Reading the Mutants of a Minibinder Against an OmpR/PhoB-Type Domain

The target was an OmpR/PhoB-type domain-containing protein from the bacterial family Oxalobacteraceae, and the binder was a 72-residue minibinder. Each mutant was built on the best design so far, called the template here, and compared with it. Every structure and every binding outcome described below was computed by a model, not measured in a laboratory.

Target sequence: MINLLFLRGTTVSDEDLLRAFHNAGYEVTEVKSAANCSQYVLDGDADMQQDPRLHQVHALLSSLVGAHWRLSMRSHTLTGPNSRSVHLTSLEFSFLKLLATIESGEALSRKAIVQAFGEDYLSYDQNRLDTMVKRLRRKVQQDAGLALPLHTVRVKGFAFDDVLVIEQ
Starting binder sequence: MKKRRIIARIIDLDTLRYAIITILLNEEGRLRVRQRGDDPVDVVATFKDGILEVIWDPPTKNSLIVVEVEDL

The predicted pose of the binder on its target:
Amino acid sequence: MINLLFLRGTTVSDEDLLRAFHNAGYEVTEVKSAANCSQYVLDGDADMQQDPRLHQVHALLSSLVGAHWRLSMRSHTLTGPNSRSVHLTSLEFSFLKLLATIESGEALSRKAIVQAFGEDYLSYDQNRLDTMVKRLRRKVQQDAGLALPLHTVRVKGFAFDDVLVIEQ
Amino acid sequence: MKKRRIIARIIDLDTLRYAIITILLNEEGRLRVRQRGDDPVDVVATFKDGILEVIWDPPTKNSLIVVEVEDL
């Protein structure tokens, strides 16, 4: 039996999905927060409590579950893993929203970005996009004290190299 | 129409290898599974008909999966 923790974020629990996981053979436990995921290991299985690597498992869970970048749909803010927030312009928000809908580390093309801005790719000044990205990186460093994990992928566009989740 | 995403953090408790997999649920019921981790790719995850299947190579008997569902 494989243990599965179902972490409730801002989303209402999906009973059909929980039932499907249970029927697939997972031992499903519903948890309310990232902190409760880490505590599960400390309180859980007697075999795990005897494992000399218990603290390594706890540290790994704490680093994986609660520390990610978050994009707020409501407030148009980007929050870093350190819980510090940066307010976004409309274009910065649209850009990051596109990155949040693709896999971490996958390149988002300049054409897709310009089209999402409502502009014509062939006539759009790419220097405007590069300037926006430079200013966003600087704003995140200044206001959140973090390096934005965004890099330019030569020829292909931009990639976000960490988990970016969308919040309501 | 809301799009939904599953973020699966998959930990092999025997070896402490792990993967973070983002699964985009689309409005047509199709699931695209992508895989990322710090180690070489040694886990495959599929989500089909509401079932998340996770296959480690080499296999494990002792995995922990943390699943988070998000509306986009």

The starting design sat on the target largely through its strands. Binder strand 6 ran alongside a target strand, with I65 and V67 exchanging backbone hydrogen bonds with target N3, L5 and L7, while their side chains reached target I2, L4, F6, F21 and Y26. Binder strand 1 lay next to it and carried charge at one end, where R4 formed a salt bridge with target D14, and greasy side chains further along, where I11 met target L60, L61 and L64. Binder strand 2 added Y18 over target L60 and L64. The loop after strand 1 approached target M48, R53 and V57, and binder strands 4 and 5 covered target L17, F21 and A24.

The first mutant carried one swap, F47L. In terms of predicted binding, it was neither a gain nor a loss relative to the template, which stayed as it was. F47 sat on binder strand 4, with its ring against target L17. The model could not place the new leucine reliably, so its contacts cannot be described. Leucine is smaller than phenylalanine but just as greasy, which may be why so little changed.

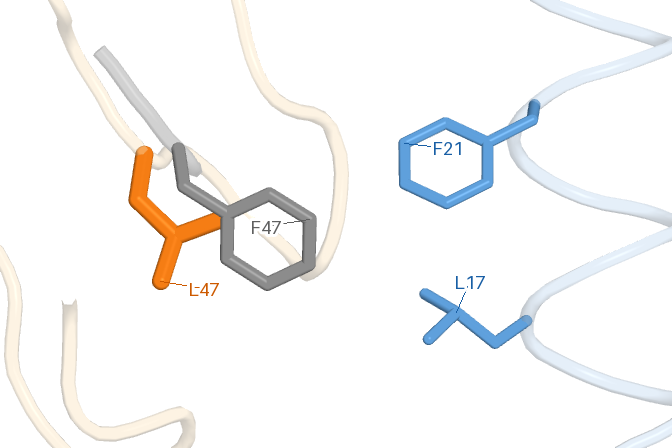
Close-up of F47L, with the old side chain in gray, the new one in orange, and target residues L17 and F21 in blue. Only one of the repeated predictions is pictured each time, with dashes for its possible hydrogen bonds; the text goes by what most predictions agree on, which may be fewer bonds.

The next mutant was D14N + F47Y, and its modelled binding improved relative to the template. Both swaps were carried forward. In the loop after strand 1, D14 had used its backbone to hydrogen-bond target R53, and N14 kept that bond. On strand 4, Y47 only grazed target L17, where phenylalanine had rested firmly. Elsewhere, binder L52 lost its packing against target F21, and V69 lost a backbone hydrogen bond to target T11. These contacts do not explain the gain, and the pair cannot say which swap mattered.

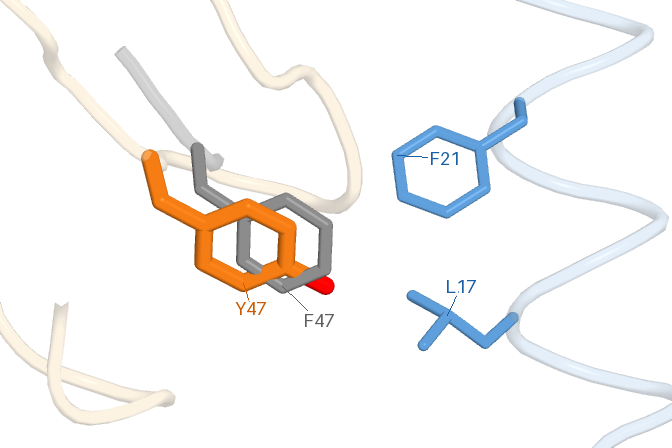
Close-up of F47Y, with target residues L17 and F21.

Then came Y18F + V67F + L72F. Predicted affinity for the target was reduced, and the template was kept. Before the swaps, Y18 on strand 2 covered target L60 and L64. V67 on strand 6 sat among target L4, F6 and F21 while its backbone paired with target L5 and L7, and L72 near the chain's end touched target T101. None of the three new phenylalanines was placed reliably. Phenylalanine is much bulkier than valine, so crowding at position 67 is one possible reason, though the trial does not isolate it.

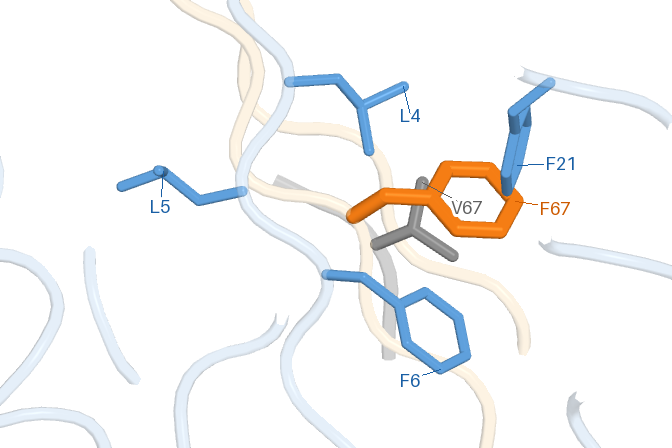
Close-up of V67F, with target residues L4, L5, F6 and F21.

The call for the single swap E70Y was that predicted binding went up, by a large margin. Y70 joined the template. Near the end of strand 6, E70 had lain against target V165 and I166, and its side chain had hydrogen-bonded the backbone of I166. Y70 gave up that bond, stayed against V165, and both stacked on and hydrogen-bonded target H68. Nearby, binder I7 also reached H68, and binder R32 reached target E103, while R5 lost a bond to the backbone of target L164. Tyrosine offers an aromatic face as well as a polar hydroxyl, which probably suits a histidine beside a valine better than a glutamate does.

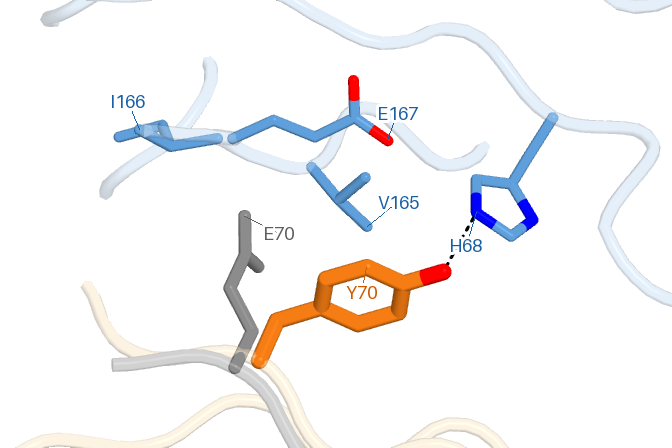
Close-up of E70Y, with target residues H68, V165, I166 and E167.

The next mutant was I11V + I55V + L64Q. In terms of predicted binding, it was a large step backward from the template, so none of it was kept. On strand 1, I11 had covered target L61 and L64, and the shorter valine kept only L61. I55 on strand 5 had made only light contact with target A24 and Y26, and valine kept a trace of A24. On strand 6, L64 had nestled among target N3, L5 and L61. Q64 instead hydrogen-bonded the backbone of N3 and leaned on L5 and V41. Putting a polar glutamine in a greasy patch may have cost more than its new bond returned, but the three swaps were not separated.

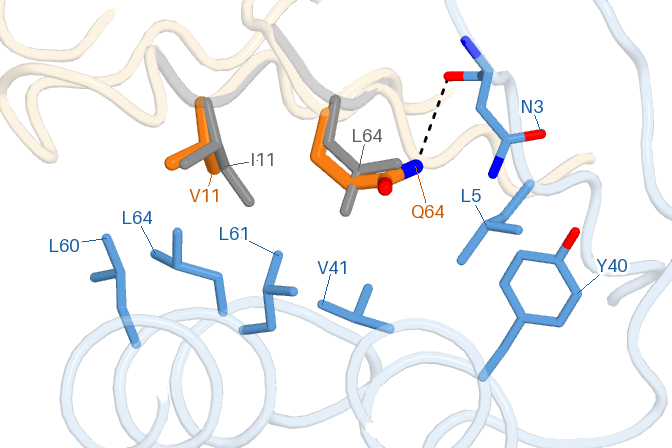
Close-up of L64Q and I11V, with target residues N3, L5, Y40, V41, L60, L61 and L64.

R9Y + Y18I + Y70E followed, and its modelled binding was far weaker than the template's. The template did not change. R9 on strand 1 had lain over target L64 and V65 and bonded the backbone of L64. Y9 kept the packing without the bond. I18 held target L60 but let go of L64. E70 went back to target V165 and the backbone of I166, and the contacts with H68 from both position 70 and binder I7 disappeared. Since Y70E reversed a swap that had helped strongly on its own, it is a plausible contributor, although its partners may share the loss.

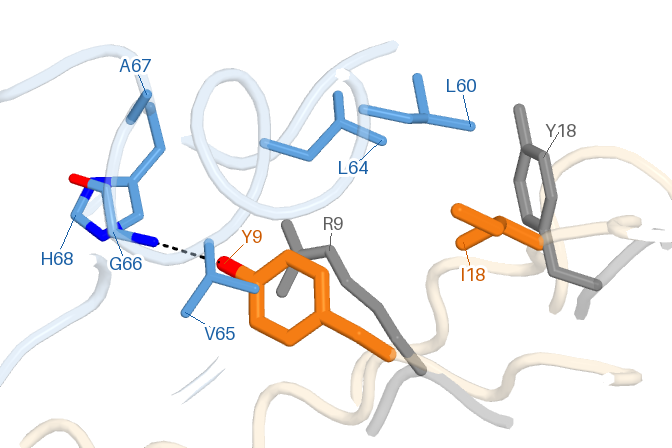
Close-up of R9Y and Y18I, with target residues L60, L64, V65, G66, A67 and H68.

In the mutant R9D + Y18L + L24I, predicted affinity for the target was reduced, and sharply. The template stood. D9 made only faint contact with target L64 and V65, where arginine had covered both and bonded the backbone of L64. L18 kept target L64 but lost L60. On strand 2, L24 had touched target I102 and E103, and I24 kept only E103. A short, charged aspartate is a poor match for a leucine and a valine, which may have contributed to the drop alongside the other two swaps.

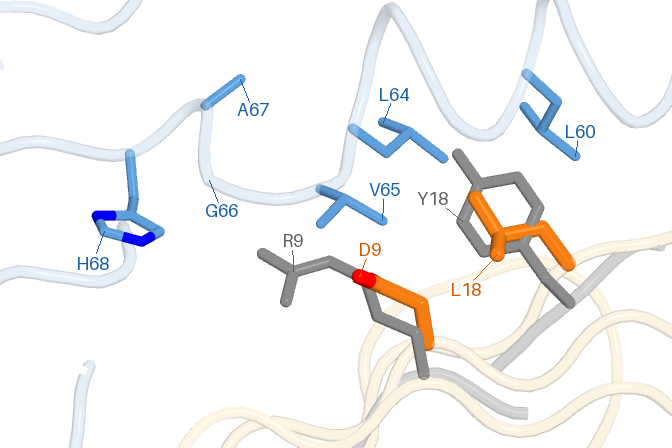
Close-up of R9D and Y18L, with target residues L60, L64, V65, G66, A67 and H68.

For I7Y + I51M + I55L, the call was that predicted binding went down, again by a wide margin, and the template was unchanged. On strand 1, I7 had rested against target H68 and V163, while Y7 shifted to V163 and V165. On strand 5, M51 settled against target D16, which I51 had only grazed, and L55 kept light contact with target A24. Binder W56 also lost its contact with target L4. Much of the contact was exchanged rather than lost, so the contacts do not account for so large a fall.

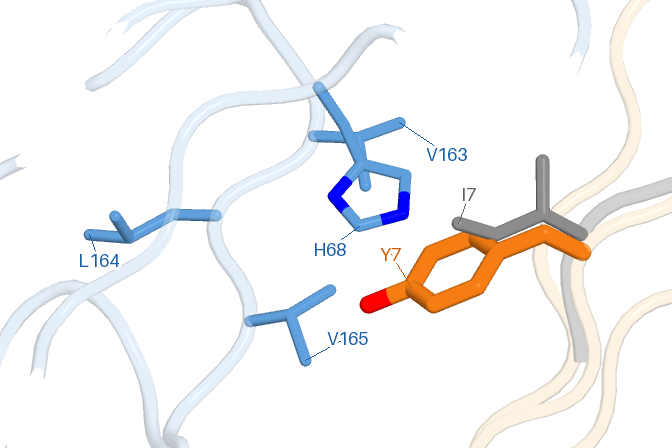
Close-up of I7Y, with target residues H68, V163, L164 and V165.

The single swap N14D came next, restoring the residue of the starting design. In terms of predicted binding, it was a large step backward from the template, which kept N14. The aspartate's backbone still bonded target R53, just as the asparagine's had. Further away, binder R32 lost target E103, and W56 lost target L4 and F21, while R4 gained target L17 and D71 gained target T11. Nothing at position 14 itself explains the drop. The trial does show that, in this template, the model preferred asparagine there.

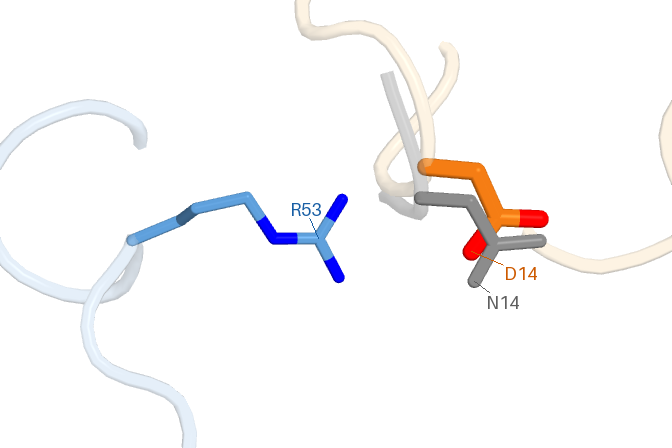
Close-up of N14D, with target residue R53.

The mutant R9Y + R36E + V54I was next, and its modelled binding improved relative to the template. All three swaps were carried forward. Y9 stayed over target L64 and V65, and its side chain now bonded the backbone of target G66. In a loop, R36 had formed a salt bridge with target D162. E36 put a like charge near that aspartate, though it also leaned on target V163. On strand 5, V54 had only skimmed target F21, whereas I54 packed against it and its backbone bonded target Y26. Isoleucine's extra greasy bulk suits a phenylalanine, which may be part of the gain, but the swaps were not tested apart.

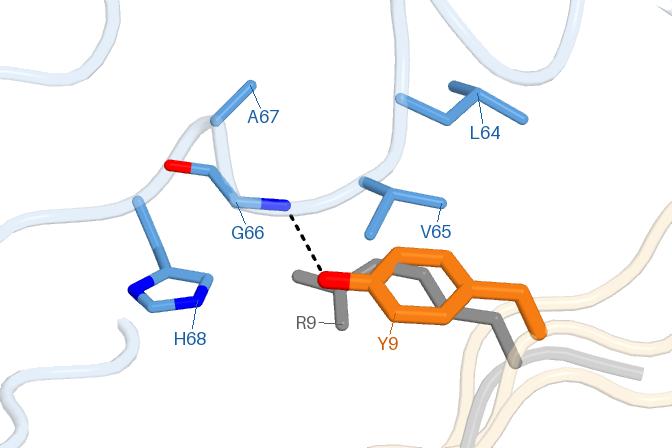
Close-up of R9Y, with target residues L64, V65, G66, A67 and H68.

With R4Q + Y18F + K61F, predicted affinity for the target was reduced by a large amount, so the template was kept. At the start of strand 1, R4 had formed salt bridges with target D14 and D16 and covered target L17. Q4 had only a hydrogen bond to target T11. F18 held the same target leucines, L60 and L64, as tyrosine had. F61, in a loop, made no more than slight contact with target M1. Replacing a positive charge that faces two aspartates with a neutral side chain is a likely source of loss, although the other swaps came with it.

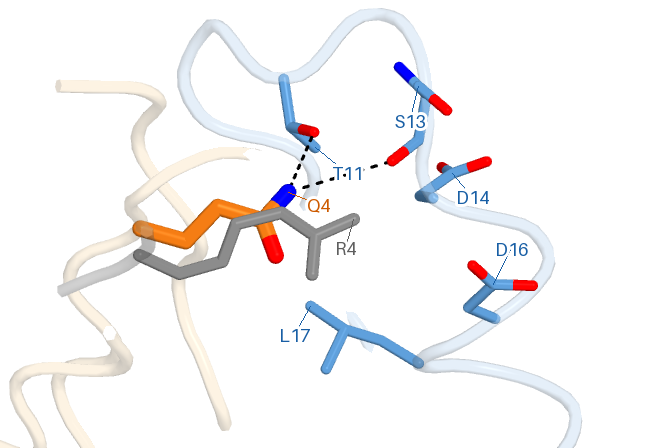
Close-up of R4Q, with target residues T11, S13, D14, D16 and L17.

The call for I21V + L52M was that predicted binding was down, and the template stayed put. Position 21 on strand 2 had no lasting contact with the target before or after. On strand 5, L52 had paired backbone to backbone with target A20 and packed against A20 and F21. M52 lost that pairing and moved to target L17 and A20. Nearby, binder G50 lost its backbone bond to target N23, and R34 lost its bond to the backbone of target S104. Methionine's longer, more flexible chain may have fitted this spot less well than leucine.

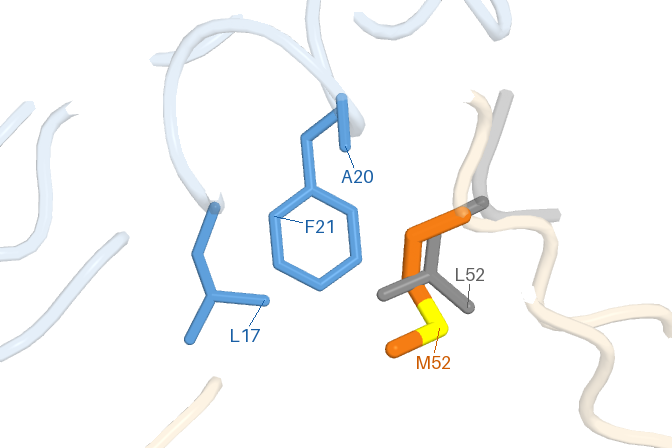
Close-up of L52M, with target residues L17, A20 and F21.

Y18A + L24T + E68R came next. In terms of predicted binding, it was a large step backward from the template, and nothing was adopted. A18 left just a trace of contact with target L64, and T24 did the same with target E103. On strand 6, E68 had packed against target L7 and hydrogen-bonded target H68. R68 stayed on L7 and formed a salt bridge with target E167 instead. Alanine and threonine are smaller than the residues they replaced, and the surface they left uncovered may have outweighed the new charge pair.

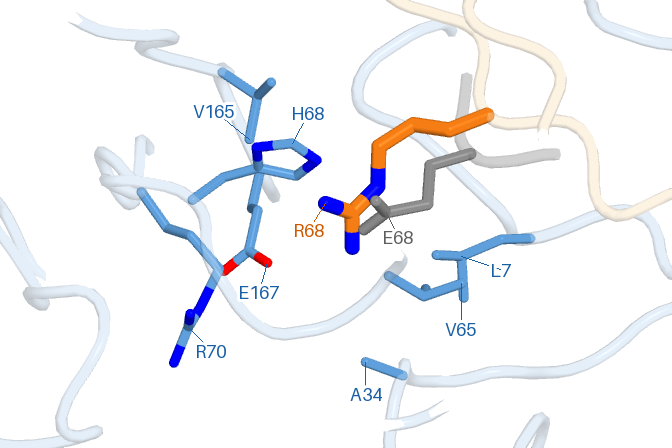
Close-up of E68R, with target residues L7, A34, V65, H68, R70, V165 and E167.

In the single swap L13K, modelled binding was far weaker than the template's, and L13 was retained. In the loop after strand 1, L13 had sat against target M48 and V57 while its backbone bonded target R53. K13 kept both greasy contacts and gained a salt bridge with target D45, but the backbone bond to R53 was gone. Placing a positive lysine in the neighborhood of a positive arginine may have been unfavorable, more so than the new salt bridge could repay.

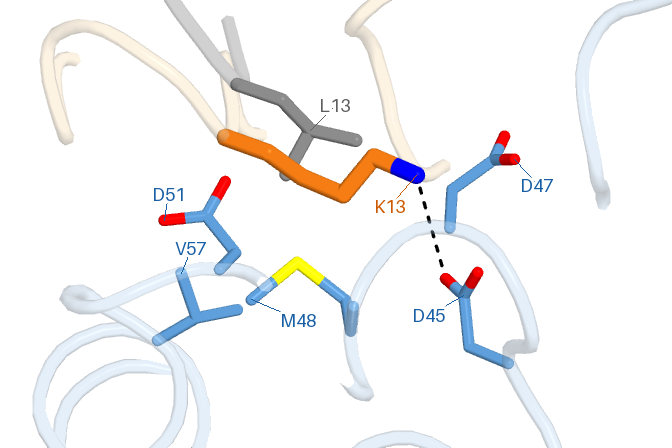
Close-up of L13K, with target residues D45, D47, M48, D51 and V57.

Next was L13A + Y18F + I54L, after which predicted affinity for the target was reduced. The template did not move. A13 scarcely reached target R53 and V57, and it lost both the contact with M48 and the backbone bond. F18 again held target L60 and L64. L54 stayed against target F21, but its backbone no longer bonded target Y26. Alanine is probably too small to fill the space leucine occupied, though the change at position 54 may also have mattered.

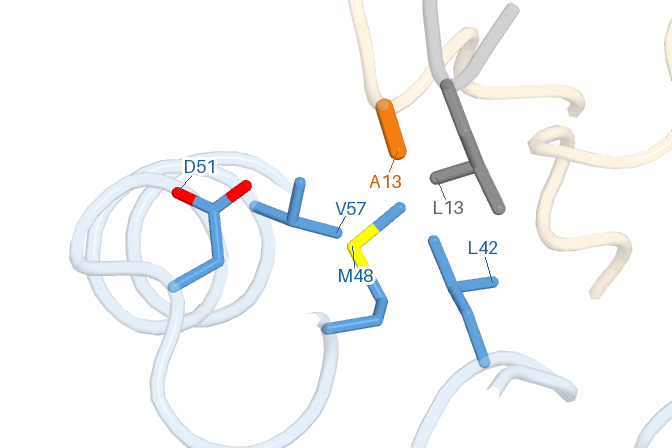
Close-up of L13A, with target residues L42, M48, D51 and V57.

For L16H + R34H + L72G, the call was that predicted binding was down, and far down, so the template remained. On strand 2, L16 had rested on target R53 and Q56. H16 kept both, added V57, and hydrogen-bonded Q56 and the backbone of R53. On strand 3, R34 had bonded the backbone of target S104 and packed against it, while H34 held no lasting contact. G72 had only slight contact with the target, as L72 had. Histidine is shorter than arginine, so lost reach at position 34 may have contributed; the added contacts at position 16 did not rescue the mutant.

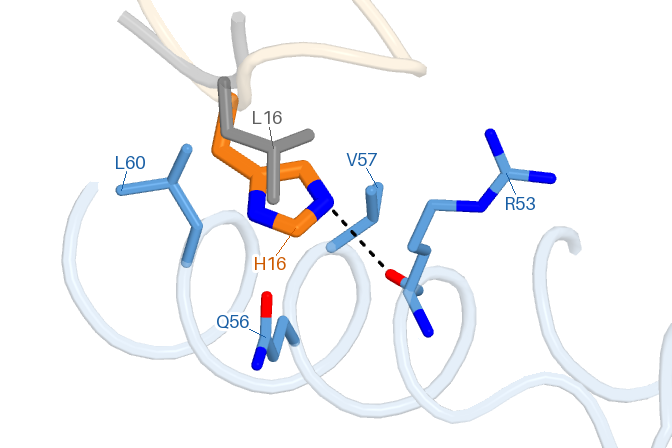
Close-up of L16H, with target residues R53, Q56, V57 and L60.

The mutant R5K + L13K + N14D followed, and its modelled binding improved relative to the template. All three swaps were carried forward. On strand 1, R5 had bonded the backbones of target A100 and I102, and K5 bonded those of A100 and L164. K13 again formed a salt bridge with target D45 and packed against M48. D14 kept its backbone bond to target R53 and now formed a salt bridge with it too. L13K and N14D had each been predicted to hurt strongly when tried alone, N14D in an earlier template. Together they place a positive charge by an aspartate and a negative one by an arginine, which may be why they were tolerated here, but R5K was never tested separately.

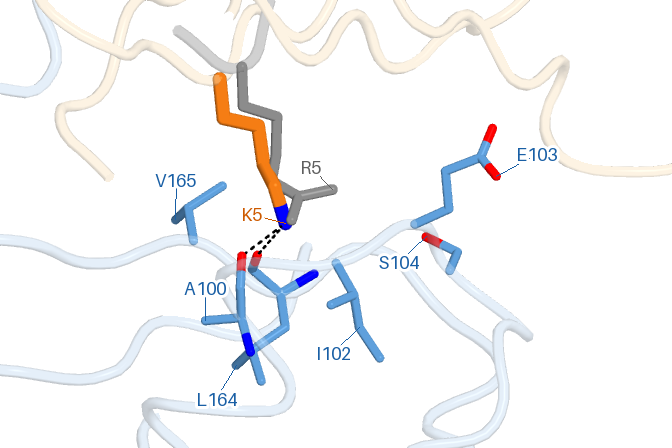
Close-up of R5K, with target residues A100, I102, E103, S104, L164 and V165.

That last mutant was the best design overall, and it was predicted to bind far better than the starting design. It differed from the start by R5K, R9Y, L13K, R36E, F47Y, V54I and E70Y; position 14 had returned to its original aspartate.

Final binder sequence: MKKRKIIAYIIDKDTLRYAIITILLNEEGRLRVRQEGDDPVDVVATYKDGILEIIWDPPTKNSLIVVEVYDL

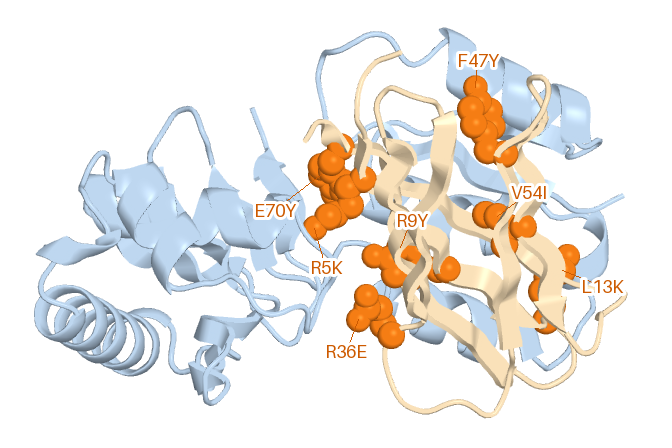
The whole final complex, with the target in pale blue, the binder in pale orange, and the side chains that differ from the start shown as orange spheres.

What does this target want from a binder? The predictions favor a greasy strand 6, with L64, I65, V66, V67 and V69 lying along the target's own strand. Glutamine at 64 and phenylalanine at 67 appeared only in weakened mutants, so polar or oversized residues are best avoided there. The clearest single lesson is at position 70, where tyrosine beside target H68 and V165 was strongly preferred to glutamate.

On strand 1, the predictions favor a positive residue at 4, facing target D14 and D16. At 9, tyrosine appeared in one gain and one loss, while aspartate appeared only in a loss. On strand 2, a large aromatic at 18 covers target L60 and L64. Every change there, even to phenylalanine, came in a weakened mutant, but always with other swaps. On strand 5, leucine at 52 and isoleucine at 54 suit the greasy ground around target A20 and F21.

Positions 13 and 14 need to be read together. Leucine with asparagine worked, and so did lysine with aspartate, in the company of R5K, but changing either one alone was predicted to be costly. Some doubts remain: R36E rode along with a gain despite placing like charges close together, and F47Y was never tested by itself. The predictions favor matching charge to charge and grease to grease, and testing neighboring positions as a set.